Designing a minibinder against an acyl-CoA thioesterase

The target was an acyl-CoA thioesterase from Chloroflexota, possibly a single domain of it. Such enzymes hydrolyse the thioester bond of acyl-CoA.

Target sequence: MSETTFRVRYAETDQMGIVHHASYVVWLEEGRSSWMRAHGRSYAQFEQEGFVLAVTDLQVRYHKAARYDQAVTVRCWVEKVRSRQLEFGYEIVDAETGERFVSAHTRHVCLNRQGRVVNIPETWQDFLRQPAG

Starting minibinder, 75 residues: MTPEEILQRALREAEEELVREGLLKEPRGPVEVKGYSGPDFPPESVFRVSAFMSDEIIRRLFEALDRGVEEIRRR

In silico complex, binder last:
């Protein structure tokens, strides 16, 4: 599991200071990227090797709205690694109270540069299966 | 229209636009929205998207969702 903490910025909120639904989705992406970096690799490295992870399913559950200048913690973990598929779990909480703002789940499929579904390289499967989450 | 119907329409329109732009081959079917009561105080809001998508496409869909939220707020 990885954790990334930051304060909500104006760019992420509407005129009332309420975080846009889309802003949380960007934070989920940051969570995935941070997970890989915290475990010794990066998603950029995965792409440099000729692969991409395309989202096939996304579920976002909004429990409570976050607001401008609240401190939030984005938690991300790997739930499943399959030959061609990868699943992440997420939770976004108030960094001070632990109250839940969002829970989410994504499923991805591995593509090559030609856009064809291929196996996640074995070394990346081993990396993704690290006991951290 | 109900708030959920407004949001669903906004997402459908965005999918059609993405198809016209060549970013999606075809619409993937309805996005599921459940329990949505508003941006500030949802008892529970669930958005489910099933598509073969890049992060750009996902951001575009959720930006369309936020435009639907603005419409709901004006009503």
């Amino acid at each position: 599991m990885s954790e990334t903490t930051f304060r909500v910025r104006y760019a992420e909120t509407d005129q009332m200071g309420i975080v846009h639904h889309a802003s949380y989705v960007v934070w989920l992406e940051e969570g995935r990227s941070s997970w890989m970096r915290a475990h010794g690799r990066s998603y950029a490295q995965f792409e440099q090797e000729g692969f991409v992870l395309a989202v096939t399913d996304l579920q976002v559950r909004y429990h409570k709205a976050a607001r401008y200048d609240q401190a939030v913690t984005v938690r991300c973990w790997v739930e499943k690694v399959r030959s061609r598929q990868l699943e992440f779990g997420y939770e976004i909480v108030d960094a001070e109270t632990g109250e839940r703002f969002v829970s989410a789940h994504t499923r991805h499929v591995c593509l090559n540069r030609q856009g064809r579904v291929v196996n996640i390289p074995e070394t990346w499967q081993d990396f993704l299966r690290q006991p951290a989450g | 229209m109900t708030p959920e119907e407004i949001l669903q329409r906004a997402l459908r329109e965005a999918e059609e636009e993405l198809v016209r732009e060549g970013l999606l081959k075809e619409p993937r079917g309805p996005v599921e929205v459940k329990g949505y009561s508003g941006p500030d105080f949802p008892p529970e809001s669930v958005f489910r998207v099933s598509a073969f998508m890049s992060d750009e496409i996902i951001r575009r869909l959720f930006e369309a969702l936020d435009r639907g939220v603005e419409e709901i707020r004006r009503r």

The target's site combined a strand running from A54 to Y62, a helix bearing H21, A22, V25, V26, E29 and R32, and nearby loops. The binder paired its second strand with the target's strand through backbone hydrogen bonds and laid its second helix against the target's helix.

All structures and outcomes here are model predictions, not experimental results. Each round made one or more swaps in the best design so far and was judged against it. Swaps were carried forward only where stated.

1. D66P on the target: a probable impairment. In the binder's second helix, D66 had rested against target H20 and H21, hydrogen bonding to H21 and to the backbone of H21 and A22. With proline, the binder could not be placed reliably. Proline has no carboxylate to make those bonds and also tends to distort helices.

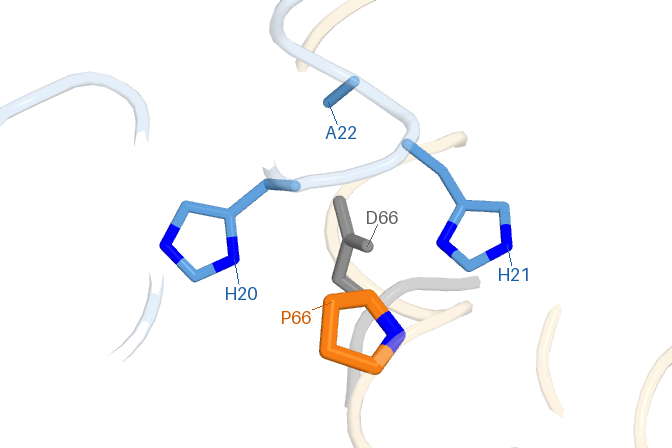
D66P beside target H20, H21 and A22, with the old side chain gray, the new one orange and the target's residues blue. Only one of the repeated predictions is pictured each time, with dashes for its possible hydrogen bonds; the text follows the consensus of the predictions, so the two can differ.

2. For binding to the target, D66K was predicted to be harmful. The binder's placement again became uncertain. Lysine suits a helix, so the likelier problem was chemical: a long, positive hydrogen-bond donor had replaced a short acceptor well suited to the backbone NH groups at the start of the target's helix.

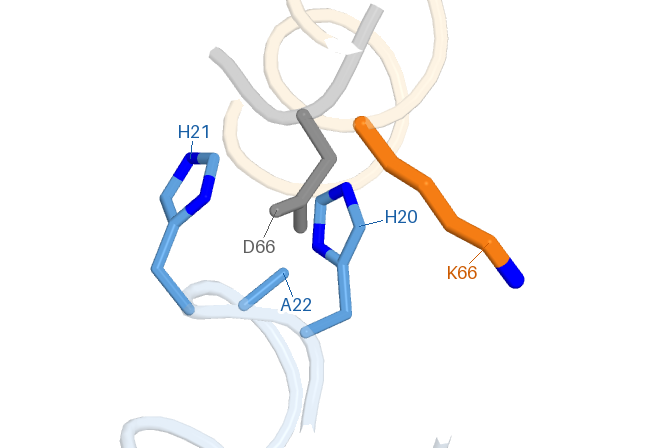
D66K with target H20, H21 and A22.

3. Per the model, D40S probably left recognition of the target intact. Neither aspartate nor serine held a lasting contact from this binder loop, which may explain the tolerance, although binder F47 lost its contact with target H21. The starting design remained the best so far.

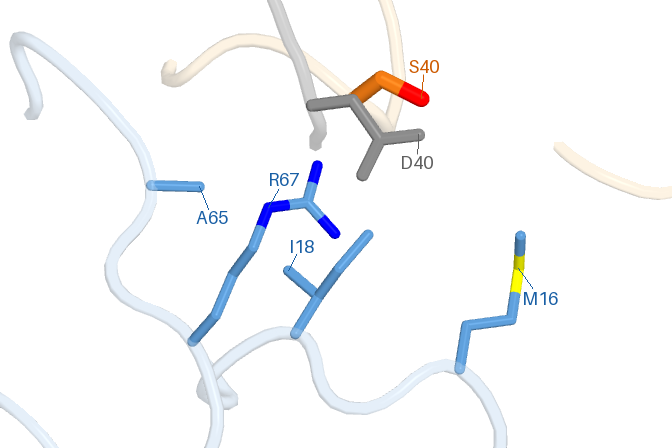
D40S with target M16, I18, A65 and R67.

4. R48Y + V49E + F62L was likely a setback. On the binder's strand, R48 had hydrogen bonded to target Q59, and V49 had paired with the backbone of target L58. Binder F62 had reached from the helix into a largely hydrophobic pocket formed by target H21, A22, V25, L58, V60 and Y62. No dependable complex emerged afterwards. A charge near that pocket or a smaller side chain within it could each have been responsible.

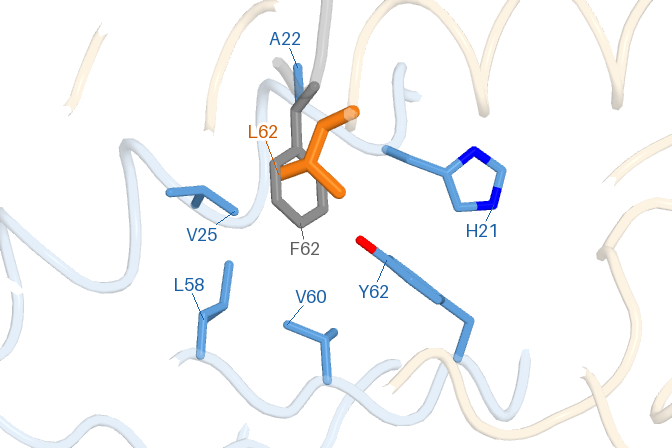
F62L with target H21, A22, V25, L58, V60 and Y62.

5. Swapping in F41E + A51G gave a stronger predicted binder, and both swaps were kept. Binder loop position 41 made no persistent contact before or after, and G51 preserved alanine's backbone hydrogen bond to target T56. Binder E44 gained contact with target H63, but these small changes did not clearly explain the gain.

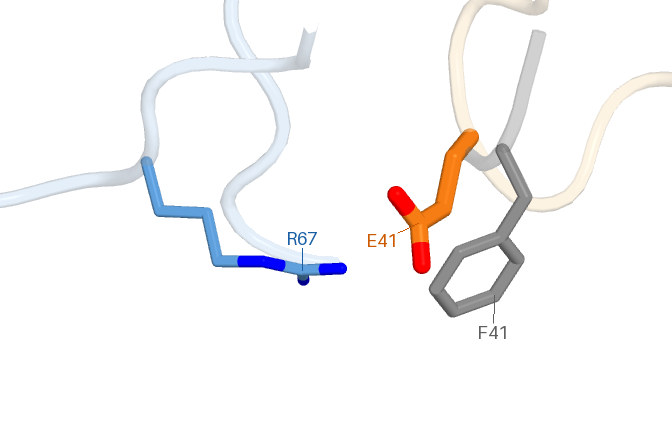
F41E with target R67.

6. E44P + V46I + M53L on the target: a probable improvement, and all three were carried forward. In the binder, P44 only grazed target R61, Y62 and H63, where E44 had leaned on H63, while I46 covered target Q59 and R61 as valine had. Binder L53 kept the backbone bond to target V55 and added packing against it, and binder V49 gained contact with target L58. Better hydrophobic fit along the strand may have outweighed the losses: binder F47 left target H21 and Y62, and binder D55 lost its salt bridge to target R32.

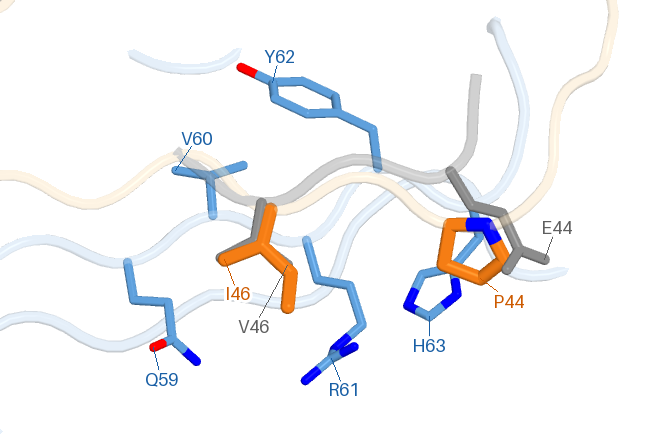
V46I and E44P with target Q59, V60, R61, Y62 and H63.

7. For binding to the target, I58H + F62W was predicted to be very harmful. Binder I58 had lain against target V25 and V55, one helical turn from F62 in its pocket. The variant had no trustworthy binding position. Histidine is a polar partner for valines and tryptophan may have been too bulky, but their effects could not be separated.

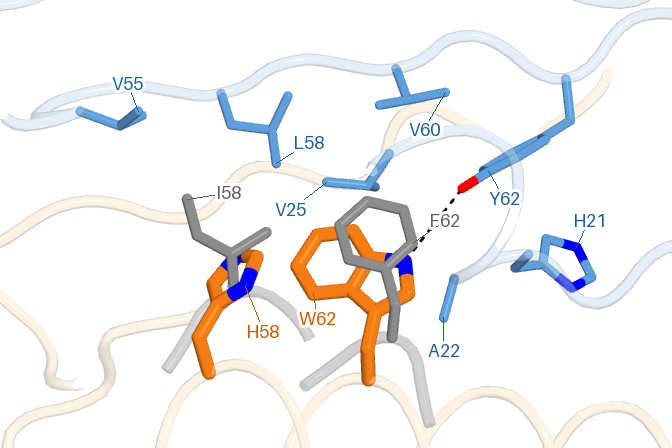
F62W and I58H with target H21, A22, V25, V55, L58, V60 and Y62.

8. Per the model, L65T + R73M probably impaired recognition of the target. Binder L65 had packed against target H21, while binder R73 had formed a salt bridge with target D14 and touched M16. Neither replacement kept a stable contact, plausibly because threonine was too short and methionine had no charge.

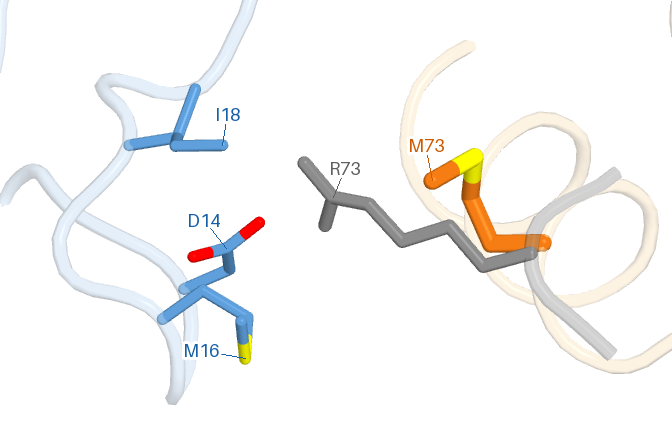
R73M with target D14, M16 and I18.

9. F47S + D55S + V69T was likely a major setback. Locally, little looked amiss: binder S47 kept the backbone bond to target V60, S55 replaced a like-charge encounter with target E29 by a hydrogen bond, and T69 settled against target H21. However, binder V49 and L53 stopped packing against target L58 and V55. Removing the F47 ring may have loosened the hydrophobic interface, though no swap was tested alone.

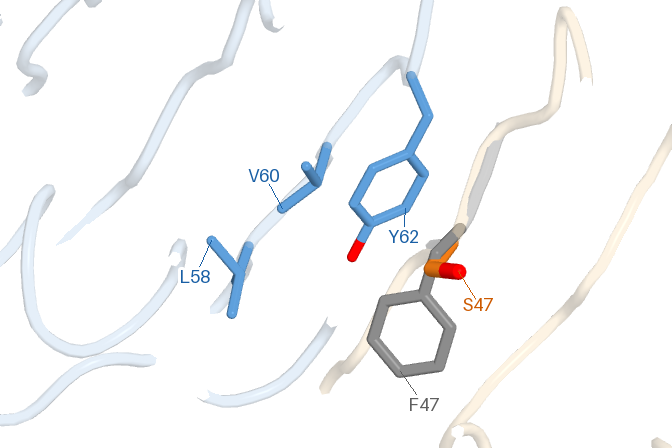
F47S with target L58, V60 and Y62.

10. Swapping in S45V + G51P + F62A gave a much weaker predicted binder, with no well-defined position on the target. Binder S45 and G51 had made backbone bonds to target Y62 and T56, at opposite ends of the strand pairing. Proline lacks a backbone NH and could have disrupted that pairing, while alanine at binder position 62 would have left the pocket mostly empty.

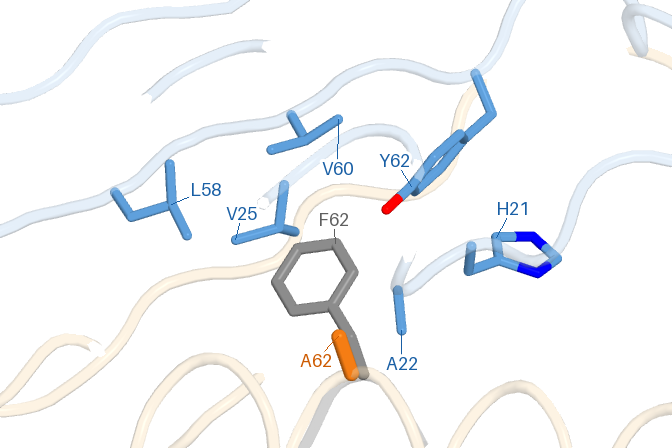
F62A with target H21, A22, V25, L58, V60 and Y62.

11. P42Q + L53W + F62L on the target: a probable impairment. Binder position 42 only brushed target H63 either way. Binder W53 lost both the backbone bond and the packing with target V55. Binder L62 reached target A22 and V25 but no longer H21, L58 or V60, suggesting that leucine underfilled the pocket. Binder F47 picked up target L58, while I58 lost target V25.

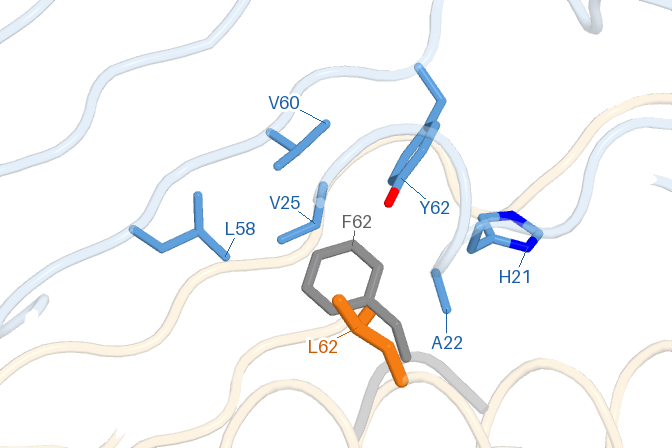
F62L with target H21, A22, V25, L58, V60 and Y62.

12. For binding to the target, F52T + E63D + D66S was predicted to be very harmful. Binder F52 had rested on target V109, E63 had skimmed target A22, and D66 had made its hydrogen bonds to target H21 and A22. The model could not settle on a complex. Given the earlier single swaps, losing D66 was a reasonable suspect, but losing the F52 ring could also have mattered.

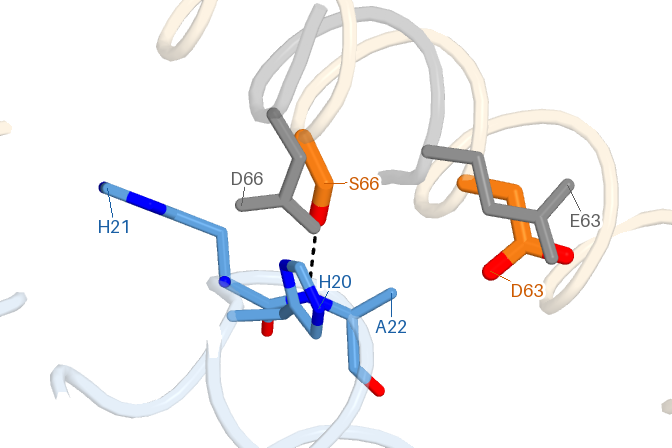
D66S and E63D with target H20, H21 and A22.

13. Per the model, E41Y probably impaired recognition of the target. In the best design so far, binder E41 had come to lie against target K64 and hydrogen bond to the backbone of A65. Tyrosine held neither contact. Together with the gain when F41 was replaced alongside A51G, this suggested that glutamate suited this loop better than an aromatic ring.

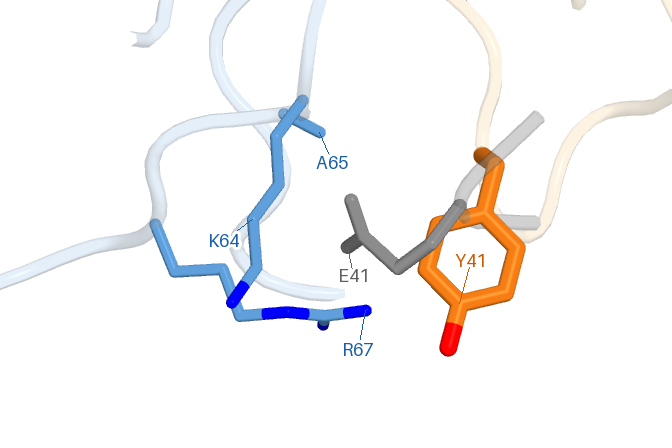
E41Y with target K64, A65 and R67.

14. D66T was likely a major setback. Threonine still touched target H20 but made none of aspartate's hydrogen bonds to H21 and A22, and binder I58 lost contact with target V25. A small polar group was apparently not enough. Like the other swaps here, this pointed to a need for the carboxylate.

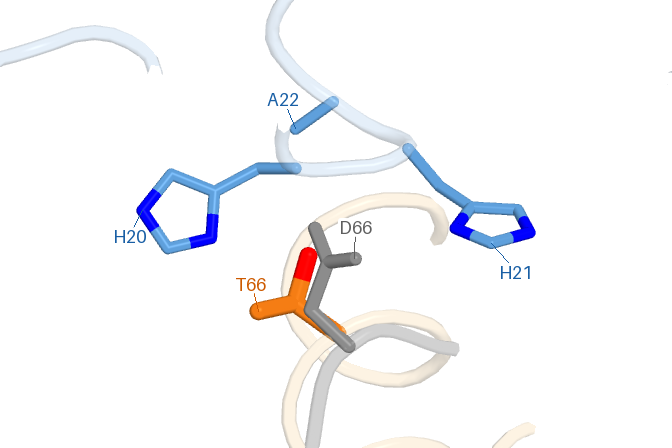
D66T with target H20, H21 and A22.

15. Swapping in L53F + D55Y + R59K gave a weaker predicted binder. Binder F53 kept the backbone bond to target V55 but lost leucine's packing, and Y55 lay against target E29, removing the like-charge pairing. Binder position 59 had no lasting contact either way. Binder F47 regained target Y62, while V49 lost its packing on target L58. As in round 9, relieving the apparent repulsion did not rescue the combination.

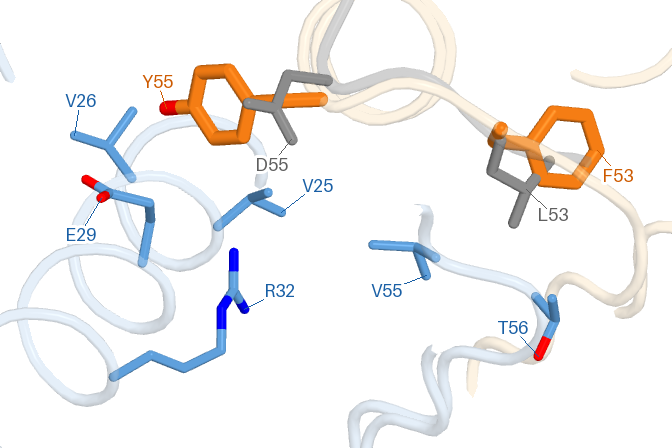
L53F and D55Y with target V25, V26, E29, R32, V55 and T56.

16. F62Y + V69K on the target: a probable impairment. Binder K69, replacing a valine that hardly reached target H21, packed against that residue, formed a salt bridge with target D14 and hydrogen bonded to the backbone of V19. Binder F47 also gained target L58. Binder Y62, however, lost contact with target V60. Its hydroxyl may have suited the hydrophobic pocket poorly, although the lysine could not be ruled out.

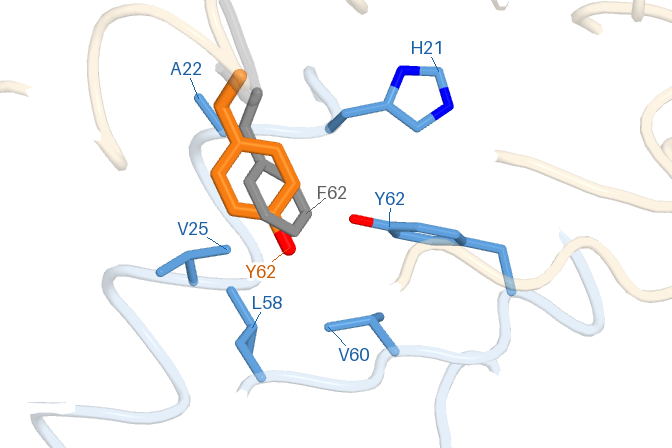
F62Y with target H21, A22, V25, L58, V60 and Y62.

17. For binding to the target, K34L was predicted to be highly beneficial, and it was kept. Neither side chain engaged the target from this position in the binder's first strand. Elsewhere, binder D40 gained a salt bridge to target R67, and F47 packed against target V60 and Y62. Binder R48, L53 and I58 lost packing with target Q59, V55 and V25, respectively. The effect was presumably indirect, perhaps through the binder's own fold, and the contacts did not account for its size.

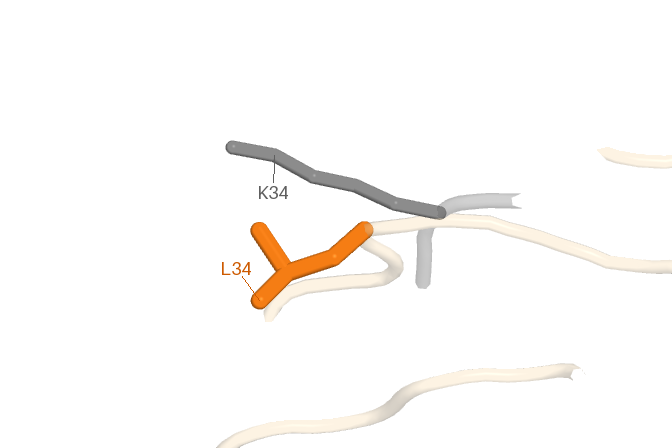
K34L, with no target residue close enough to be drawn.

The best design overall carried K34L + F41E + E44P + V46I + A51G + M53L. It was predicted to be far better than the start, with a confidently modelled interface.

Final sequence: MTPEEILQRALREAEEELVREGLLKEPRGPVEVLGYSGPDEPPPSIFRVSGFLSDEIIRRLFEALDRGVEEIRRR

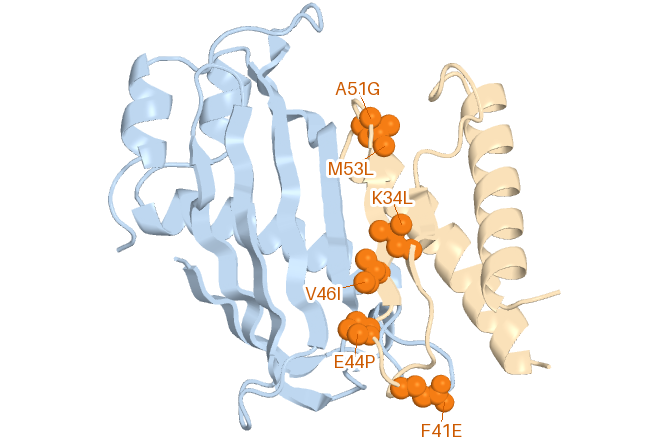
The whole final complex, with the target pale blue, the binder pale orange and side chains that differ from the start as orange spheres.

The predictions favored a binder that paired with the target's strand, using the backbone of binder positions 45, 47, 49, 51 and 53 to meet target Y62, V60, L58, T56 and V55. Hydrophobic side chains accompanied that pairing: binder I46 over target Q59 and R61, F47 against V60 and Y62, V49 against L58, and F52 against V109.

On the binder's helix, the clearest preference was for aspartate at 66, hydrogen bonded to target H21 and A22. Phenylalanine at 62 appeared to fit the neighbouring pocket best, although it was only ever changed alongside other residues. Binder I58 and L65 supplied flanking hydrophobic contacts, and D40 and R73 met opposite charges at target R67 and D14. Away from the interface, leucine was favored over lysine at binder position 34.

The predictions argued against replacing binder D66 and against tyrosine at 41. Less certainly, they disfavored resizing F62, placing aromatics at 53 or proline at 51, and trading the binder's hydrophobic contacts for polar ones.